User: How does a small helical protein grip a surface where greasy side chains lie among charged ones? It has to cover the hydrocarbon without burying a charge that has no partner. The target here is a putative signal transduction protein with CBS domains from Desulfonatronospira, and the binder has 87 residues.

Target: MLLQDILDSKLAQVVKVHQDETVAETIKLLEEMNVSGVFVVDDNDRLRGIFTEKDVVTCFATGVQASDTRVREVKRGDLVTFEPSTEVSLALATASKNKMRHLPIVQGDEIKGMITYRDLVSHVLPEICFMAEAM

Starting binder: DFDDIFEPLLDDDSPEDAYEALKDDYDIDDEEDFALFIVSLFYIAFLSIREQGDEDTPEKKRKLKRFQKNFMKFFKENDDDFAFFLQ

Folding the sequences together gives this model.
């Protein structure tokens, strides 16, 4: 089972925001597109990070002024990405170890989509329930 | 390696201390997030048992029995968190 299989089962869009966009406009984008995270890109459409609902909470907790702050000013440290060919089991182990709720899926320079930790677990849950009951 | 994280789920008759330690170590406050995390560890643990080879050794059987017991108990105790996924 590959991350590509989860991507194929989703109707999710690739939603992008420029790193110089304000936090306020980025929050609006999350709501308008009904997504929990967006890709942060530069002038060359290169991936620079992600901005998620957790980042919104962090901005409130630390007193960030959303209308006056740019996304690049609040993006986090190292970006961890996955390829579509990654096994779901390896992606789960990696995401669990790194406490990742959102998994950016990238192939070469192309942004393929976003998979959540919830998406991963929902795809394996039927298998683990079946295995546990069959014993 | 990651193996040390899930081994108490397979080896202990009563893994509640392991759950508490994991919740603290990973700083997981949301109960749904924690339930999904533990399910993911059980999944990885099951795959680890399956990769031990084709033979049903006594150790493999013990781990599978512990997996079944401990996973089913955890799943039942947290079924509110999984209700949407089982519709």
């Amino acid at each position: 089972m590959l991350l590509q299989d989860i991507l194929d089962s989703k109707l999710a869009q690739v939603v992008k925001v420029h790193q110089d966009e304000t936090v306020a406009e980025t929050i609006k984008l999350l709501e308008e597109m009904n997504v929990s995270g967006v890709f942060v890109v530069d002038d060359n459409d290169r991936l620079r990070g992600i901005f998620t609902e957790k980042d919104v909470v962090t901005c409130f907790a630390t007193g960030v002024q959303a209308s006056d702050t740019r996304v690049r000013e609040v993006k986090r440290g190292d970006l961890v990405t996955f390829e579509p060919s990654t096994e779901v089991s390896l992606a789960l182990a990696t995401a669990s170890k790194n406490k990742m709720r959102h998994l950016p899926i990238v192939q070469g320079d192309e942004i393929k989509g976003m998979i959540t930790y919830r998406d991963l677990v929902s795809h394996v849950l039927p298998e683990i329930c079946f295995m546990a009951e069959a014993m | 390696d990651f193996d040390d994280i899930f081994e108490p789920l397979l080896d202990d008759d009563s893994p509640e201390d392991a759950y508490e330690a994991l919740k603290d170590d990973y700083d997981i406050d949301d109960e749904e997030d924690f339930a999904l995390f533990i399910v993911s560890l059980f999944y990885i643990a099951f795959l680890s048992i399956r990769e031990q080879g084709d033979e049903d050794t006594p150790e493999k059987k013990r781990k599978l029995k512990r997996f079944q017991k401990n996973f089913m108990k955890f799943f039942k105790e947290n079924d509110d968190d999984f209700a949407f996924f089982l519709q």

Reply: However plausible they seem, all the structures and binding effects here are computed, not measured. Each candidate is compared with the parent, the best design so far, and its substitutions carry forward only if it ranks better. Substitutions are always in the binder, and the contacts named for them are on the target.

User: What about alanine in place of Glu32, tryptophan in place of Asp33, tyrosine in place of Phe37 and methionine in place of Gln68? Glu32 and Asp33 form salt bridges with the target's Arg118 and Arg101, respectively. Phe37 touches Ser96, and Gln68 hydrogen-bonds to the backbone of Ala132 and Met135.

Reply: Computed binding goes down sharply, and no reliable pose emerges. Leaving the target's arginines without their acidic partners is a plausible cause.

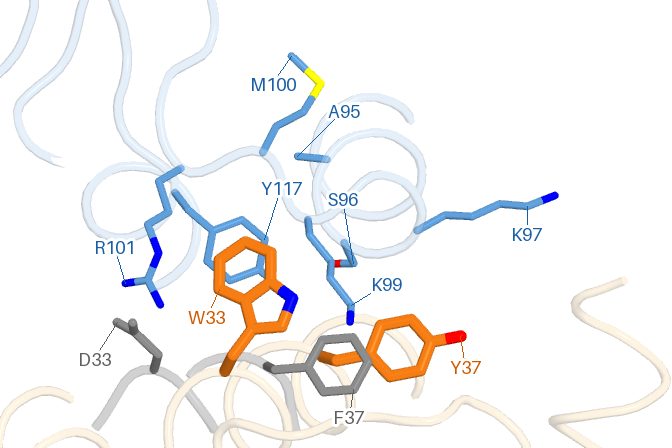
Tryptophan in place of Asp33 and tyrosine in place of Phe37 near the target's Arg101 and Ser96, with old side chains gray, new ones orange and target residues blue. Here and below, any dashes link polar atoms that lie close in one sampled model; a bond that most other predictions lack is treated as absent in the text.

User: And glutamate in place of Gln68, with tyrosine in place of Phe71? That phenylalanine rests against the target's Ile128, Cys129 and Ala132.

Reply: This candidate ranks far worse, and its placement is uncertain. Glutamate cannot donate hydrogen bonds as glutamine does, and tyrosine may push a hydroxyl into a nonpolar patch.

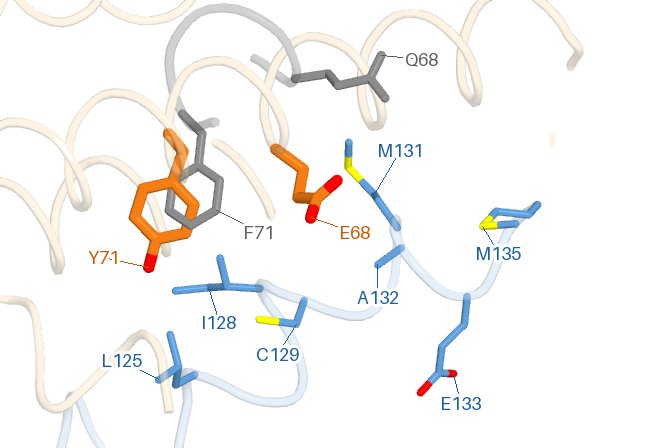
Glutamate in place of Gln68 and tyrosine in place of Phe71, with the target's Ile128, Cys129 and Ala132.

User: Consider leucine in place of Phe46, methionine in place of Leu47 and alanine in place of Leu64. The originals respectively contact the target's Met131, graze Ser89 and contact Met135.

Reply: The predicted effect is negative, with no dependable pose. Smaller side chains at 46 and 64 may cover the target's methionines less well.

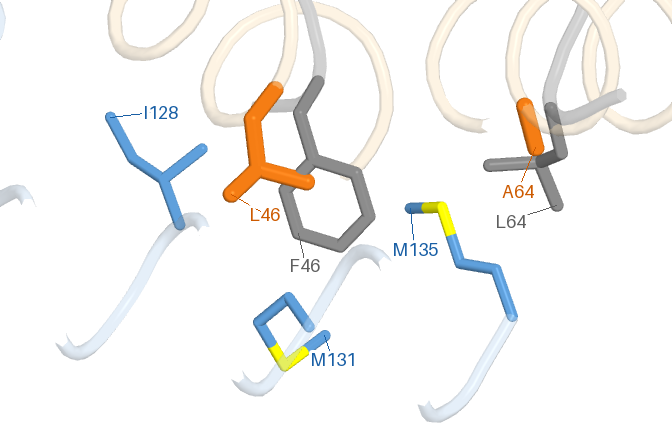
Leucine in place of Phe46 and alanine in place of Leu64, by the target's Met131 and Met135.

User: What of methionine in place of Phe2, tyrosine in place of Phe42 and methionine in place of Tyr43? Phe2 lies on the target's Ala93, Ser96 and Lys97, and Phe42 brushes Ile128. Tyr43 contacts Ser89, Leu92, Val124 and Ile128 and hydrogen-bonds to Glu127.

Reply: They are predicted to impair binding greatly. The pose is unresolved, but I suspect the loss of the broad ring at binder position 43.

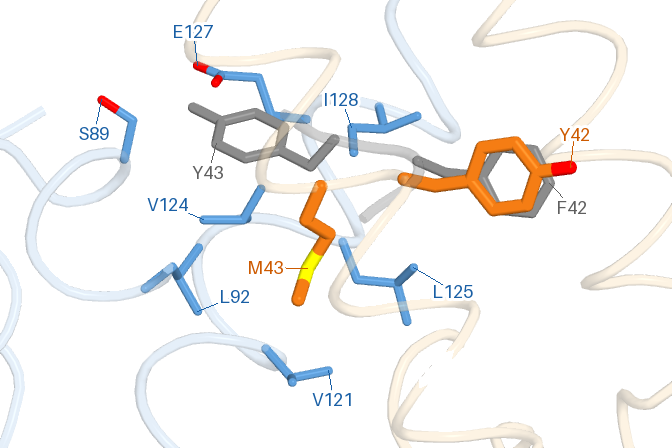
Methionine in place of Tyr43 and tyrosine in place of Phe42, near the target's Leu92, Val124 and Ile128.

User: How about lysine in place of Arg50, arginine in place of Gln68, isoleucine in place of Asp81 and leucine in place of Phe85? Arg50 and Asp81 have no lasting contacts, Gln68 bonds to the target's backbone, and Phe85 meets Arg118 and Ser122.

Reply: Computed binding goes up, so this becomes the parent. Arg68 leans on the target's Ala132, and Leu85 on Arg118 and Leu125, while Lys50 and Ile81 make no stable contact. Hydrogen bonds to the target's Lys99, Ser96 and Glu127 disappear. Leucine's nonpolar fit may help, but the contacts do not clearly explain the gain.

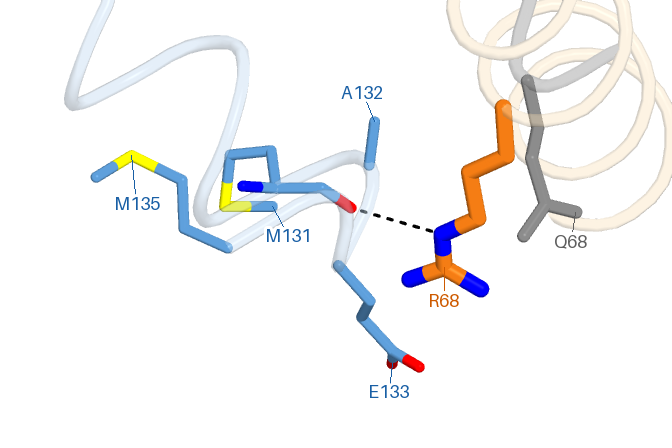
Arginine in place of Gln68, beside the target's Ala132 and Met135.

User: Suppose we put histidine in place of Tyr26, proline in place of Leu36 and glutamate in place of Met72. Tyr26 contacts the target's Lys99; Leu36 covers Tyr117, Arg118 and Val121; Met72 touches Ala132 and Glu133.

Reply: The predicted effect is strongly negative, leaving no trustworthy pose. Proline probably disrupts the binder's third helix, and glutamate may repel the target's Glu133.

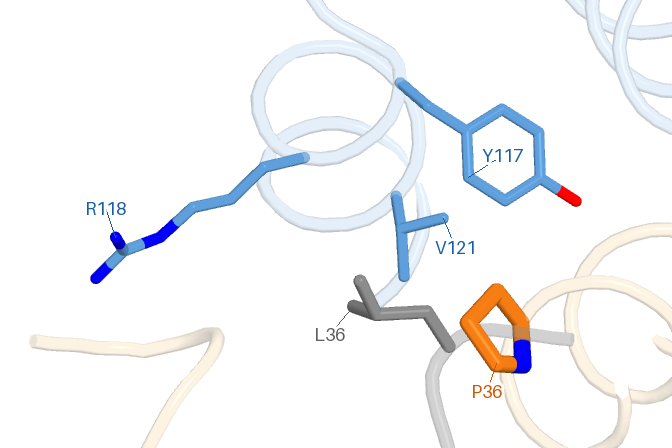
Proline in place of Leu36, with the target's Tyr117, Arg118 and Val121.

User: What about restoring glutamine in place of Arg68 and phenylalanine in place of Leu85? That arginine touches the target's Ala132, and the leucine Arg118 and Leu125.

Reply: The pair ranks worse. Gln68 regains its backbone hydrogen bonds and the binder's Tyr43 its bond to Glu127, but Phe85 misses Leu125 and the binder's Leu36 leaves Tyr117. Packing may matter more here than those bonds. Arg68, Leu85 or both evidently contribute to the parent's advantage.

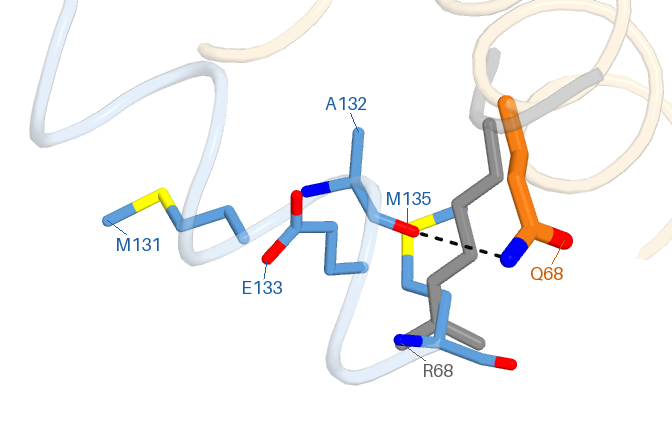
Glutamine in place of Arg68, beside the target's Ala132 and Met135.

User: And tyrosine in place of Val39, histidine in place of Lys50 and tyrosine in place of Arg68? Val39 sits against the target's Val121 and Leu125, Lys50 has no steady partner, and Arg68 meets Ala132.

Reply: Computed binding drops steeply, without a settled pose. A tyrosine may simply be too large for the valine's space.

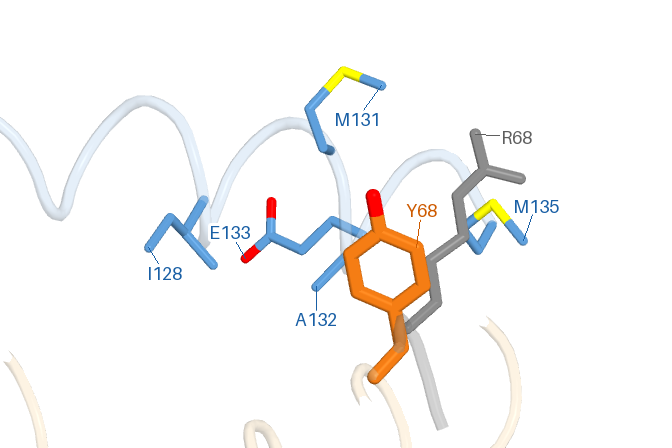
Tyrosine in place of Arg68, near the target's Met131 and Ala132.

User: Take methionine in place of Phe2, methionine in place of Leu36 and tryptophan in place of Phe71. Phe2 touches the target's Ala93 and Ser96; Leu36 touches Tyr117, Arg118 and Val121; Phe71 touches Ile128, Cys129 and Ala132.

Reply: This ranks far worse. Met36 keeps the leucine's contacts and Met2 keeps only Ala93. Trp71 loses steady contact altogether, while the binder's Phe67 and Phe75 slip off Ala132 and Cys129. The larger ring seems to unsettle this aromatic cluster.

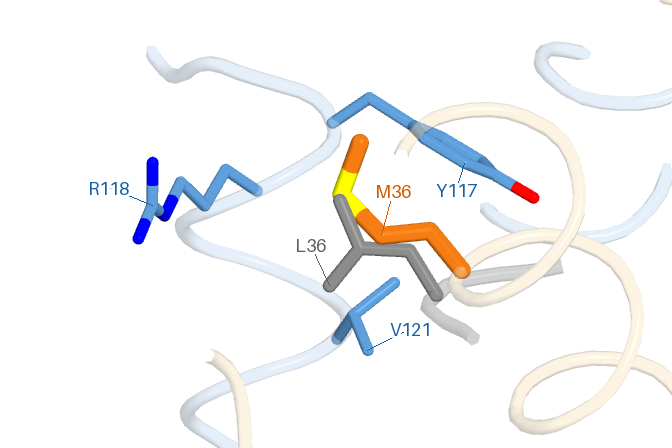
Methionine in place of Leu36, with the target's Tyr117, Arg118 and Val121.

User: What about phenylalanine in place of Tyr26, tyrosine in place of Phe46 and valine in place of Phe67? Tyr26 contacts the target's Lys99, Phe46 contacts Met131, and Phe67 contacts Ile128 and Ala132.

Reply: Together they are predicted to impair binding severely, and the pose is doubtful. Valine may be too short to fill the space the ring at 67 leaves.

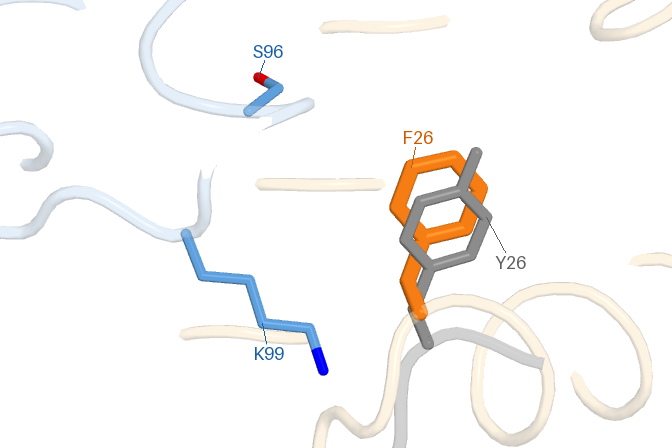
Phenylalanine in place of Tyr26, overlaid on the parent's pose near the target's Ser96 and Lys99.

User: How about proline in place of Leu36, tryptophan in place of Phe71 and isoleucine in place of Leu85? The originals cover the target's surface around Val121, Ile128 and Leu125, respectively.

Reply: The predicted effect is large and negative, with no credible pose. Proline in a helix and extra bulk at 71 are again suspects, so this says little about isoleucine.

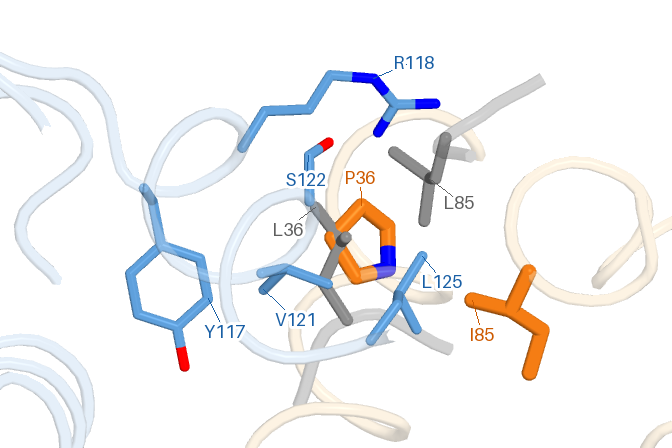
Proline in place of Leu36 and isoleucine in place of Leu85, near the target's Arg118, Val121 and Leu125.

User: And glutamate in place of Leu36, with arginine in place of Met72? The leucine lies on the target's Tyr117, Arg118 and Val121, the methionine on Ala132 and Glu133.

Reply: This is predicted to improve binding and becomes the parent. Glu36 keeps the packing and adds salt bridges to the target's Arg101 and Arg118. Arg72 pairs with Glu133, hydrogen-bonds to the Ala132 backbone and touches Ala134. Both appear to match a local charge while their carbon stems pack, though their shares cannot be separated.

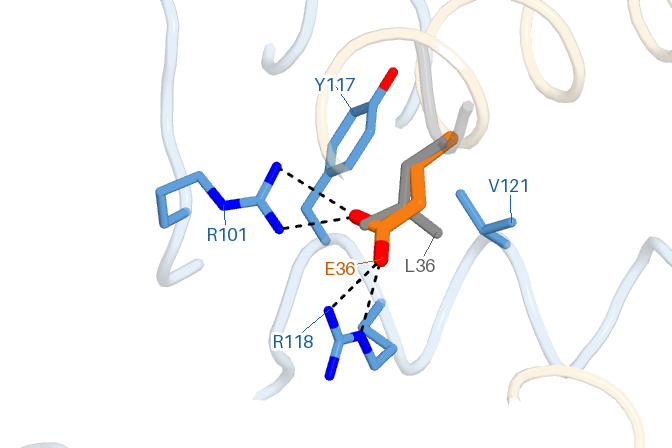
Glutamate in place of Leu36, with the target's Arg101, Tyr117, Arg118 and Val121.

User: Consider glutamine in place of each of Asp27, Tyr43 and Leu85, plus phenylalanine in place of Arg72. Asp27 grazes the target's Lys99, Tyr43 spans the patch around Leu92, Leu85 contacts Arg118, Ser122 and Leu125, and Arg72 pairs with Glu133.

Reply: Computed binding goes far down, and the binder cannot be placed reliably. Polar amides probably suit the greasy patches poorly, and phenylalanine cannot form a salt bridge.

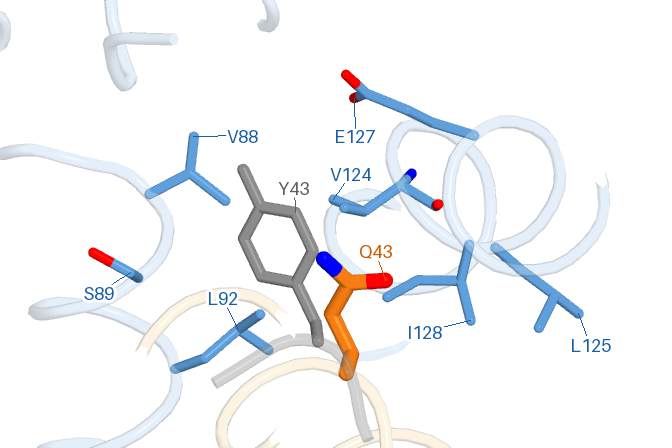
Glutamine in place of Tyr43, among the target's Leu92, Val124 and Ile128.

User: What of alanine in place of Phe37, serine in place of Tyr43, histidine in place of Phe71 and leucine in place of Phe75? These rings respectively touch the target's Ser96, the Leu92 patch, the surface from Leu125 to Ala134, and Cys129 with Ala134.

Reply: The candidate ranks far worse and lacks a convincing pose. Smaller or more polar side chains likely give up too much nonpolar contact.

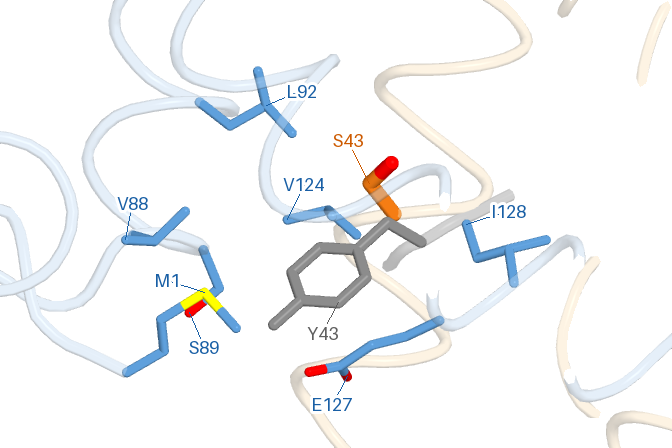
Serine in place of Tyr43, among the target's Ser89, Leu92, Val124 and Ile128.

User: How about alanine in place of Ser40, tyrosine in place of Phe46 and aspartate in place of Phe84? Ser40 hydrogen-bonds to the target's Tyr117, Phe46 touches Glu127 and Met131, and Phe84 touches Arg118.

Reply: The predicted effect is positive, making this the parent. Ala40 nestles against the target's Leu92, Tyr46 stays on Met131, and Asp84 only brushes Arg118. The binder's Leu85 also gains contact with Val121. Alanine may favor the helix and suit its nonpolar neighbor, and aspartate may like the nearby positive charge. Tyr46 was also in a far worse candidate, so its own effect is unclear.

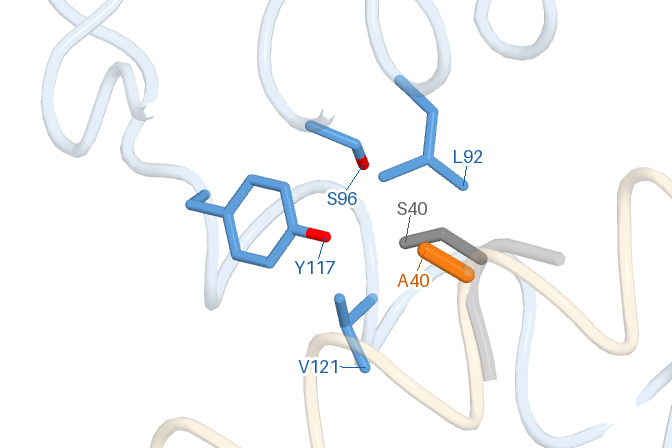
Alanine in place of Ser40, near the target's Leu92 and Tyr117.

User: And proline in place of Asp13, glutamate in place of Asp27 and glutamine in place of Leu86? Asp13 has no lasting contact, Asp27 skims the target's Lys99, and Leu86 lies on Leu125, Pro126 and Met135.

Reply: They are predicted to impair binding heavily. Pro13 stays out of contact and Glu27 forms a salt bridge with the target's Lys54, but Gln86 keeps only Leu125, and the binder's Phe67 leaves Ala132. Lost nonpolar packing may outweigh the new ion pair.

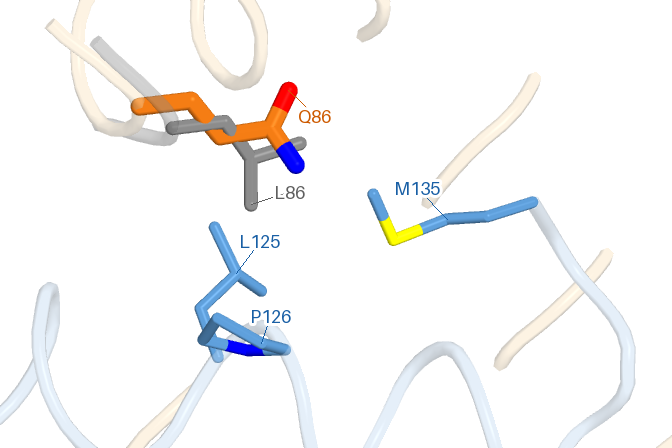
Glutamine in place of Leu86, with the target's Leu125, Pro126 and Met135.

User: Which design comes out best, and what does this target want?

Reply: The best carries Glu36, Ala40, Tyr46, Lys50, Arg68, Arg72, Ile81, Asp84 and Leu85. It ranks far better than the start, with a confidently predicted interface.

Final binder: DFDDIFEPLLDDDSPEDAYEALKDDYDIDDEEDFAEFIVALFYIAYLSIKEQGDEDTPEKKRKLKRFRKNFRKFFKENDDIFADLLQ

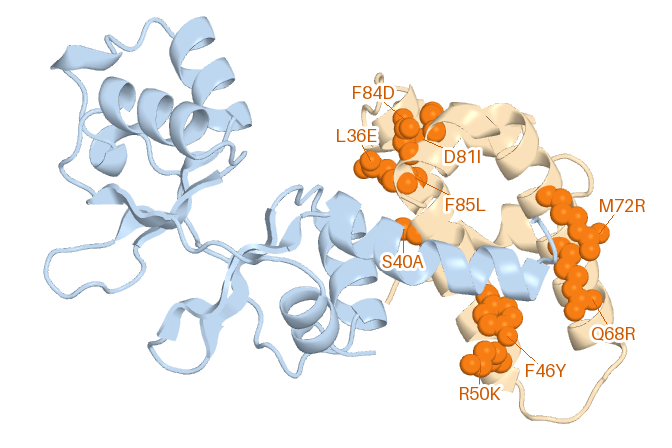
The final complex, with the target pale blue, the binder pale orange and side chains that differ from the start as orange spheres.

The predictions favor a nonpolar center carried by the binder's third and fourth helices. Small side chains at 39 and 40 meet the target's Val121 and Leu92, and Tyr43 spans Leu92, Val124 and Ile128. Binder phenylalanines 67, 71 and 75 cover the target from Ile128 to Ala134, while leucines 85 and 86 cover Leu125.

Around that center they favor matched charges: binder acids at 33 and 36 facing the target's Arg101 and Arg118, and arginine at 72 facing Glu133, with Arg68 alongside on Ala132.

Because substitutions came in groups, individual blame remains an inference. Still, the predictions argue against proline at binder position 36, large rings at 39, shrinking the rings at 43 or 67, replacing Phe71, and polar side chains at 85 or 86.